Designing a minibinder against a bacterial Nudix hydrolase domain-containing protein

A phenylalanine on a loop, offering its large nonpolar ring to a partner, was the most distinctive residue of this site on a bacterial Nudix hydrolase domain-containing protein.

Target sequence: MMDPKFISNPIDAAVLVLCHKKNGENYLLLTKRSENVAHHKGQICFPGGVKDKNDPTLWDTALRETWEEIGLPKEHVSFRRELSVITTPTGFRVTPFVGSITNLHDLNPSPIEIAEVFWVPMNHLLDAKNFSLEKKIYFGITYDDPTYIYKDYKIWGATGRIMRDFLSVETGIGVDFAKG

The starting binder had 66 residues and two helices: DKEEYYEELFNERASQLKSEFLEQYEYMKKNGASEEELKEFVEEFEELMEAFFDEFERVLKKLKKQ

Backbone model:
């Protein structure tokens, strides 16, 4: 019997899947990381980060990190739901939260952390032409790698996995239906 | 302080990753993995550790921000 590769004692993190309805269409907020980290510069992520010991809940982690990264006050964000937890091959346990904002607010991205902030139309992400599914293996464990393309942005890794789960929950359509 | 908290958190997780790697590496070696297979496994682990410490550096930079 092969020894299982699994992640123990994970580091807790949280992200915010922020929704905004504009002209009858739904949009999701994403960020592009700045080039201040060697191997993941320019990665597309939801706002979020590692839990601080002073965060009362992981929802508070998501709100705090969003404020720090893009300057969005937590008072403007309405909680909607929590999505399924995912774990990364490196041992992060990420809890995604869906939130909404009704009034647009001037953002103030932190240039040390965030190179860009942008909104992606949800209808674009639901178009099968913009989706592909890859399989990746880490430590002998197979991970799904759902991947979305928007303009020149590639959304993959943990962000892609969270995106697929979000779209499935929001539309009631299974992720297998969206195979590209 | 926050820096010490994150250092402890990340170092403990790194220790677990290294232990899991060593256990699997020895298992593969005992079960006849080729030199090439073992080399590829080491390379995969090195990539994971790089990604892990990139996130640690990101956290540390945020603490030094102001």
């Amino acid at each position: 019997m092969m020894d299982p590769k699994f992640i123990s004692n994970p580091i807790d993190a949280a992200v915010l899947v922020l929704c905004h309805k504009k002209n009858g269409e739904n949009y999701l907020l994403l960020t592009k990381r700045s080039e201040n980290v060697a191997h993941h510069k320019g990665q597309i992520c939801f706002p979020g980060g590692v839990k601080d010991k002073n965060d009362p809940t992981l929802w508070d982690t998501a709100l705090r990190e969003t404020w720090e990264e893009i300057g969005l006050p937590k008072e403007h964000v309405s909680f909607r739901r929590e999505l399924s937890v995912i774990t990364t091959p490196t041992g992060f346990r990420v809890t995604p939260f869906v939130g909404s904002i009704t009034n647009l607010h001037d953002l103030n991205p932190s240039p040390i952390e965030i190179a860009e902030v942008f909104w992606v139309p949800m209808n674009h992400l639901l178009d099968a032409k913009n989706f592909s599914l890859e399989k990746k293996i880490y430590f002998g464990i197979t991970y799904d790698d759902p991947t979305y393309i928007y303009k020149d942005y590639k959304i993959w890794g943990a962000t892609g996995r969270i995106m697929r789960d979000f779209l499935s929950v929001e539309t009631g359509i299974g992720v297998d239906f969206a195979k590209g | 302080d926050k820096e010490e908290y994150y250092e402890e958190l990340f170092n403990e997780r790194a220790s677990q990753l290294k232990s899991e790697f060593l256990e699997q590496y020895e298992y593969m070696k005992k079960n006849g993995a080729s030199e090439e297979e073992l080399k590829e496994f080491v390379e995969e682990f090195e990539e994971l550790m790089e990604a892990f410490f990139d996130e640690f550096e990101r956290v540390l930079k945020k603490l030094k921000k102001q």

Nothing here was measured experimentally; all structures and binding effects were computed. Each variant was built on and compared with the reference, the best design so far. Edits always refer to the binder.

1. E50D+R58W was predicted to impair binding and was dropped. The shorter Asp50 lost the hydrogen bond to target His39. Trp58 packed against target Arg33, Glu69 and Glu113 but could not keep arginine's salt bridge to Glu69, and binder Lys62 lost its bridge to Glu113. These polar losses probably outweighed the added packing.

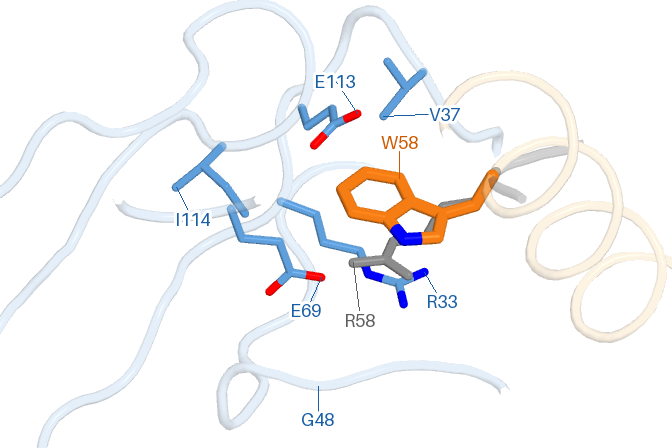
R58W, with the old side chain gray, the new one orange, and target residues including Arg33, Glu69 and Glu113 blue. Only one of the repeated predictions is pictured each time, with dashes for its possible hydrogen bonds; the text counts only contacts that most of the models share.

2. Q24Y+V59A was predicted to improve binding and became the reference. Gln24 had no steady partner, whereas Tyr24 rested against target Phe139. Ala59 gave up contact with target Val50. The aromatic pairing seemed the likelier benefit, though neither edit was tested alone.

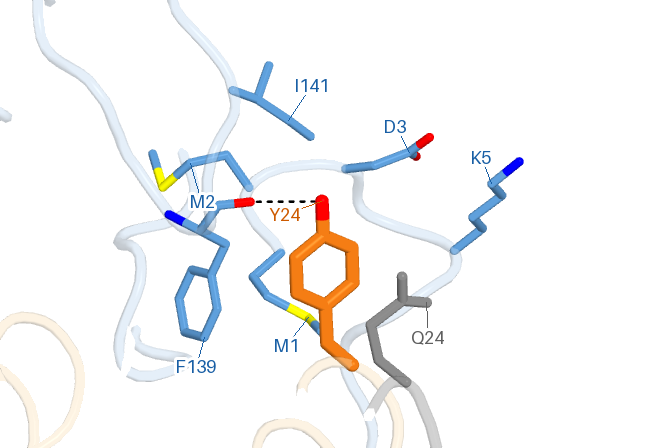
Q24Y near target Met2, Phe139 and Ile141.

3. Q16S alone was predicted to improve binding and was carried forward. On the first helix, Gln16 had leaned on target Ser8, while Ser16 hydrogen-bonded to target Asn9. A short polar side chain apparently suited this loop, although binder Glu12 lost its own bond to Asn9.

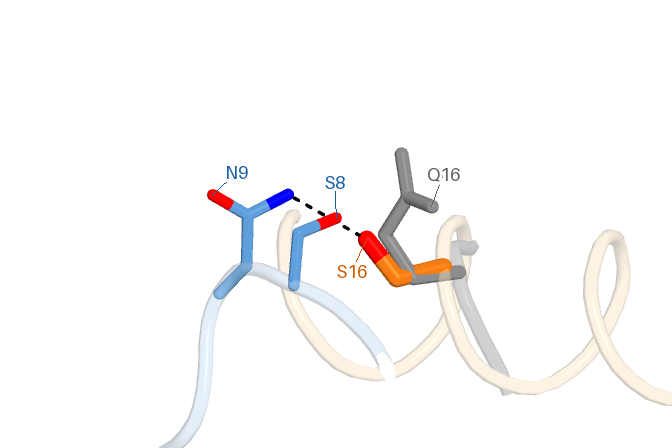
Q16S beside target Ser8 and Asn9.

4. Y6L+A51M+D54A left predicted binding about the same, so the reference stayed. Leu6 only grazed target Val50, and Ala54 lost the hydrogen bond to target His39. Met51 gained packing against target His40, which may have compensated.

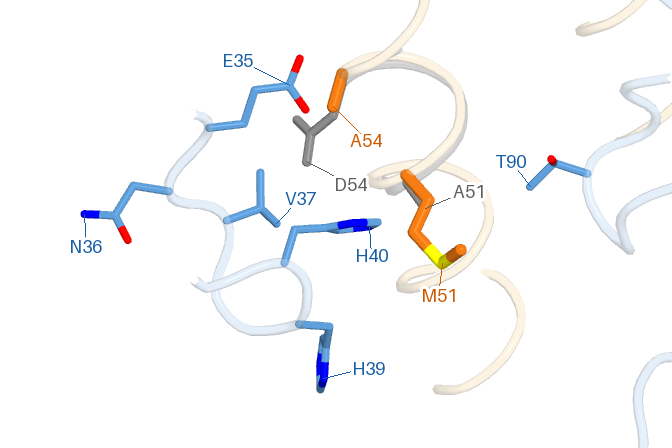
D54A and A51M near target Val37, His39 and His40.

5. L17Y was predicted to impair binding and was discarded. Tyr17 kept leucine's contact with target Phe139 and added target Thr90, while binder Asp54, on the other helix, lost its hydrogen bond to target His39. The larger ring may have shifted the fit, but its own contacts did not explain the result.

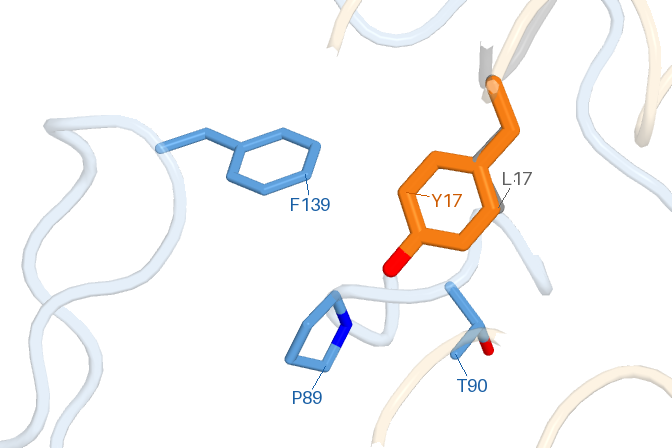
L17Y among target Pro89, Thr90 and Phe139.

6. With F41D+A51Y+K65E, predicted binding was essentially unchanged, and the edits were not kept. Asp41 let go of target Phe139, and Glu65 replaced a salt bridge to target Glu113 with a like-charge pairing. Tyr51 settled against target His39 and His40, possibly offsetting those costs.

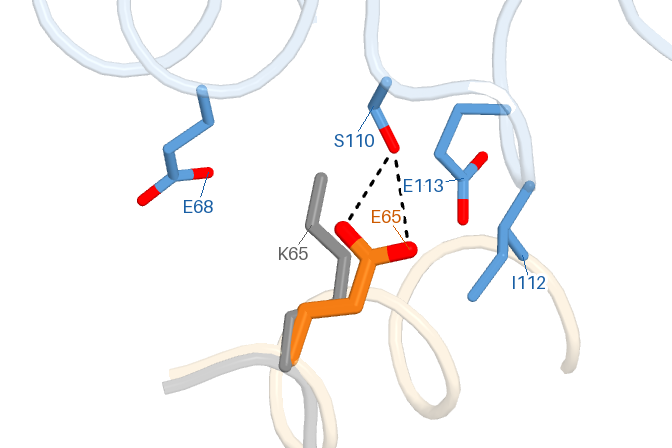
K65E near target Ser110, Ile112 and Glu113.

7. F10I+S16E+E55D was predicted to impair binding severely. The binder could not be placed reliably, leaving only the old contacts to interpret. Phe10 had covered target Ile11, Val50 and Phe92, Ser16 had bonded to target Asn9, and Glu55 had formed a salt bridge with target Arg33. Disturbing any of these could have mattered.

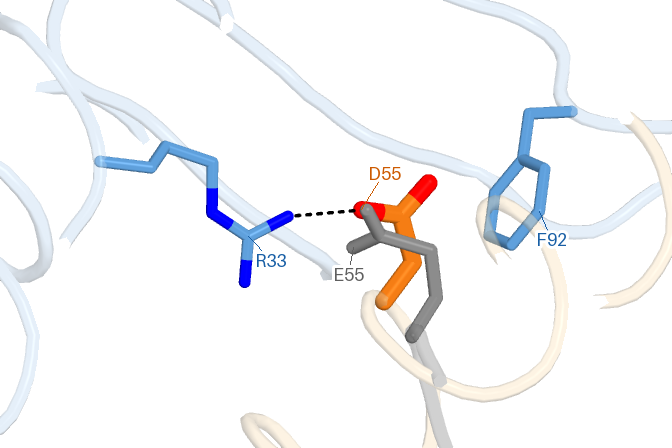
E55D beside target Arg33 and Phe92.

8. A51E+D54P was predicted to impair binding greatly. Glu51, like the alanine before it, made only glancing contacts, and Pro54 lost the hydrogen bond to target His39. Since alanine had been tolerated at position 54 in variant 4, proline distorting the second helix was a plausible cause, though the new charge at 51 could have contributed.

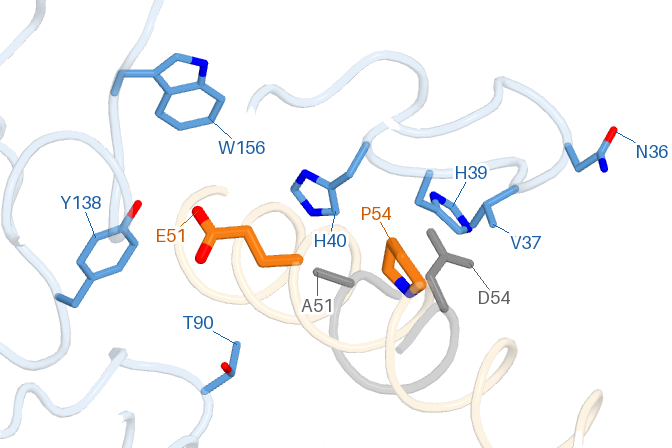
D54P and A51E near target Val37, His39, His40 and Tyr138.

9. N31Q+D54E+K65A made no appreciable difference to predicted binding, and the reference stood. Position 31 stayed out of contact. Glu54 touched target Ala38 and His39 without aspartate's hydrogen bond, and Ala65 lost the links to target Ser110 and Glu113. Those polar contacts appeared dispensable here.

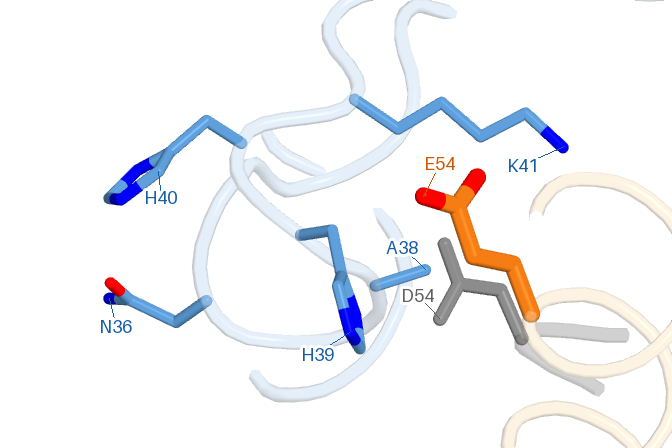
D54E near target Ala38, His39 and His40.

10. D1W+E12Q+K62E was predicted to impair binding sharply, and no dependable arrangement of the complex emerged. Binder Lys62 had formed salt bridges with target Glu65, Glu69 and Glu113, so a glutamate there was probably repelled. Replacing Asp1 also removed the charge that had paired with target Lys53, leaving the cause unisolated.

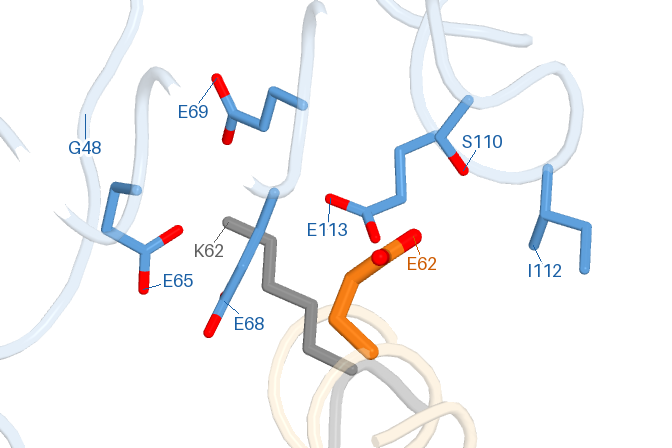
K62E, laid onto the reference's pose, near target Glu65, Glu69 and Glu113.

11. F10W+R13Q+E44G was predicted to impair binding by a wide margin. Trp10 kept phenylalanine's partners, Gln13 lost arginine's bond to the backbone of target Ser8, and Gly44 abandoned target Tyr138 and Phe139. Binder Ser16 also lost its hydrogen bond. Extra bulk at 10 or a helix loosened by glycine may have disturbed the fit.

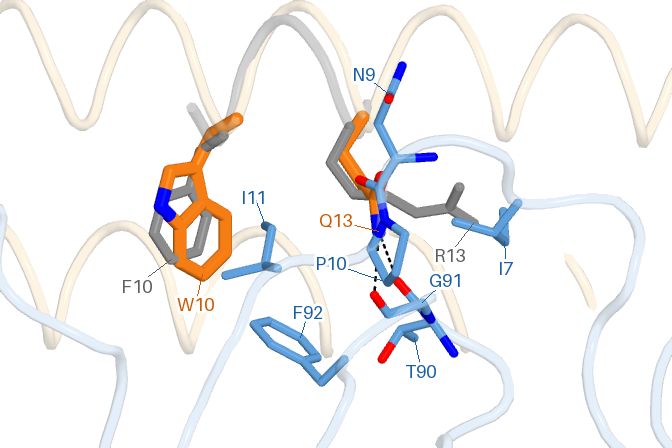
R13Q and F10W near target Ile11, Thr90, Gly91 and Phe92.

12. E20Y+D54N was predicted to impair binding heavily. Glu20 had merely brushed the target, whereas Tyr20 reached target Met2, Pro4, Phe6 and Phe139. Asn54 stayed against target His39. However, binder Arg13 and Ser16 lost their bonds to target Ser8 and Asn9, suggesting that engaging the target's N-terminus displaced more useful interactions.

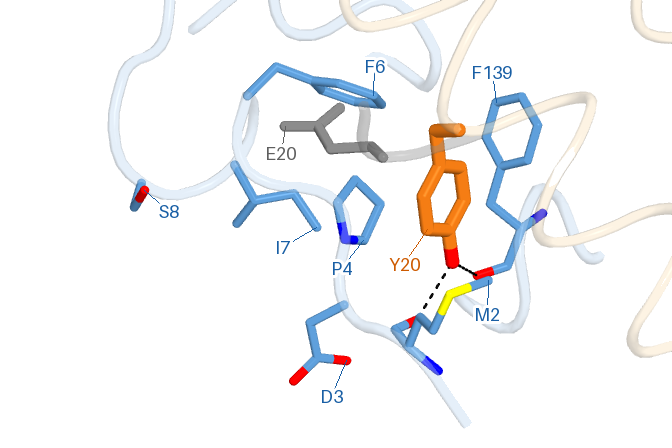
E20Y among target Met2, Pro4, Phe6 and Phe139.

13. K2R+F52L+R58Y was predicted to improve binding, giving a new reference. Arg2 preserved the salt bridge to target Asp52, and Leu52 kept target Phe92 while releasing Ile11 and Thr90. Tyr58 lay against target Arg33 and Val37, giving up the bridge to target Glu69 but removing a positive charge beside Arg33. That relief may have helped, though no edit was isolated.

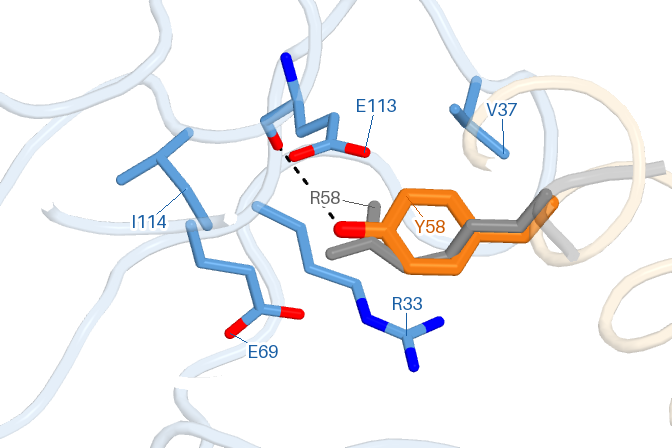
R58Y near target Arg33, Val37 and Glu69.

14. F10E+R13M+Y58W was predicted to impair binding drastically. Glu10 lost hold of target Ile11, Val50 and Phe92, and Met13 traded hydrogen bonds to the target backbone for nonpolar contacts. Trp58 added contacts with target Glu69 and Glu113. Putting a charge where the hydrophobic patch had met a ring looked the likeliest problem.

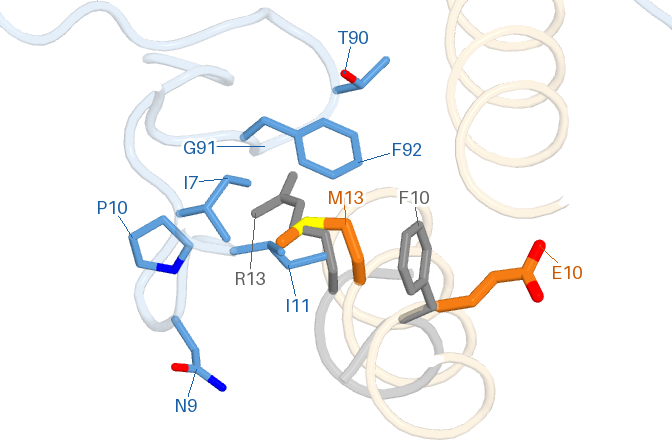
R13M and F10E near target Pro10, Ile11 and Phe92.

15. F10M+F21I was predicted to impair binding strongly. Although nonpolar, Met10 made no lasting contact with the patch Phe10 had covered. Ile21 touched target Met2 instead of Phe139, which binder Leu17 also left. Ring shape, beyond hydrophobicity, seemed to matter at one or both positions.

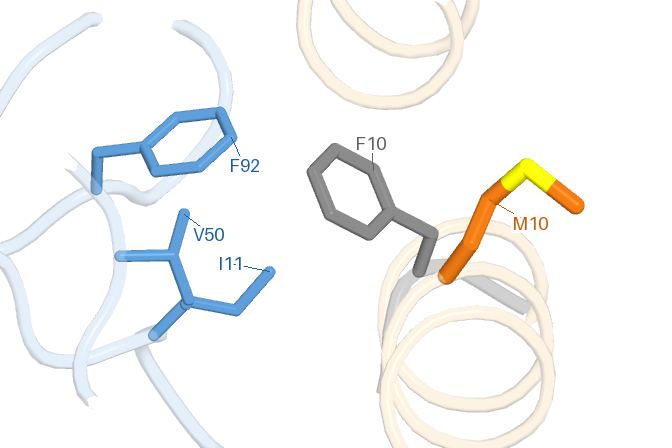
F10M beside target Ile11, Val50 and Phe92.

16. After R13G+E20R, predicted binding was about level, and the reference was retained. Gly13 lost the backbone bonds to target Ser8 and Thr90, while Arg20 exchanged target Ser8 and Phe139 for a bond to the backbone of Pro89. Either binder Arg13 mattered less than its contacts suggested, or Arg20 compensated.

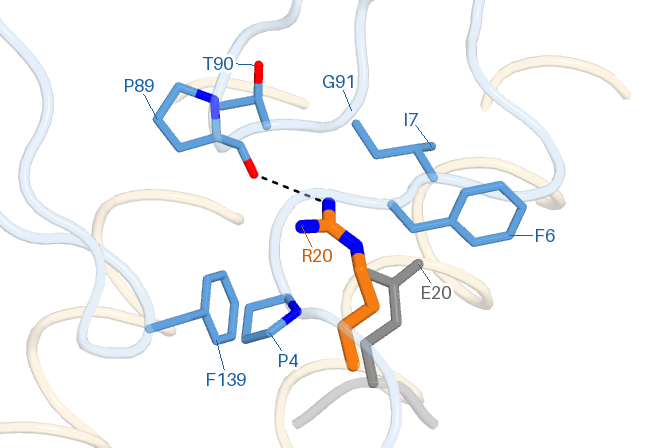
E20R near target Pro89, Thr90 and Phe139.

The best design was variant 13, carrying K2R+Q16S+Q24Y+F52L+R58Y+V59A, and it was predicted to bind far better than the start, with a confidently modelled interface: DREEYYEELFNERASSLKSEFLEYYEYMKKNGASEEELKEFVEEFEELMEALFDEFEYALKKLKKQ

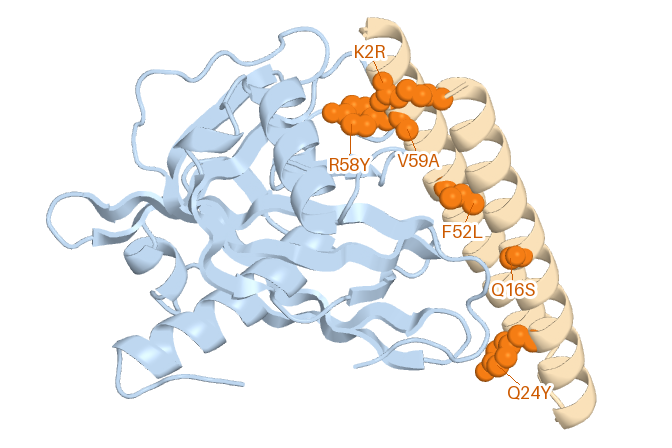
The final complex, with the target pale blue, the binder pale orange and side chains that differ from the start as orange spheres.

Overall, the predictions favored phenylalanine at binder position 10, over target Ile11, Val50 and Phe92. Every variant replacing it fared much worse, although each carried other edits. Around target Phe139, they favored a nonpolar, largely aromatic cradle of binder Leu17, Phe21, Tyr24, Phe41 and Leu48. Single edits supported serine over glutamine at 16 and leucine over tyrosine at 17.

Less directly, they favored a positive residue at binder position 62 facing the target's glutamates, with binder Glu55 and a neutral Tyr58 beside target Arg33. Binder positions 51, 54 and 65 tolerated some variety. The changes to avoid, all seen in combinations, were acids at 10 or 62, proline or glycine within the second helix, and a bulky ring at 20.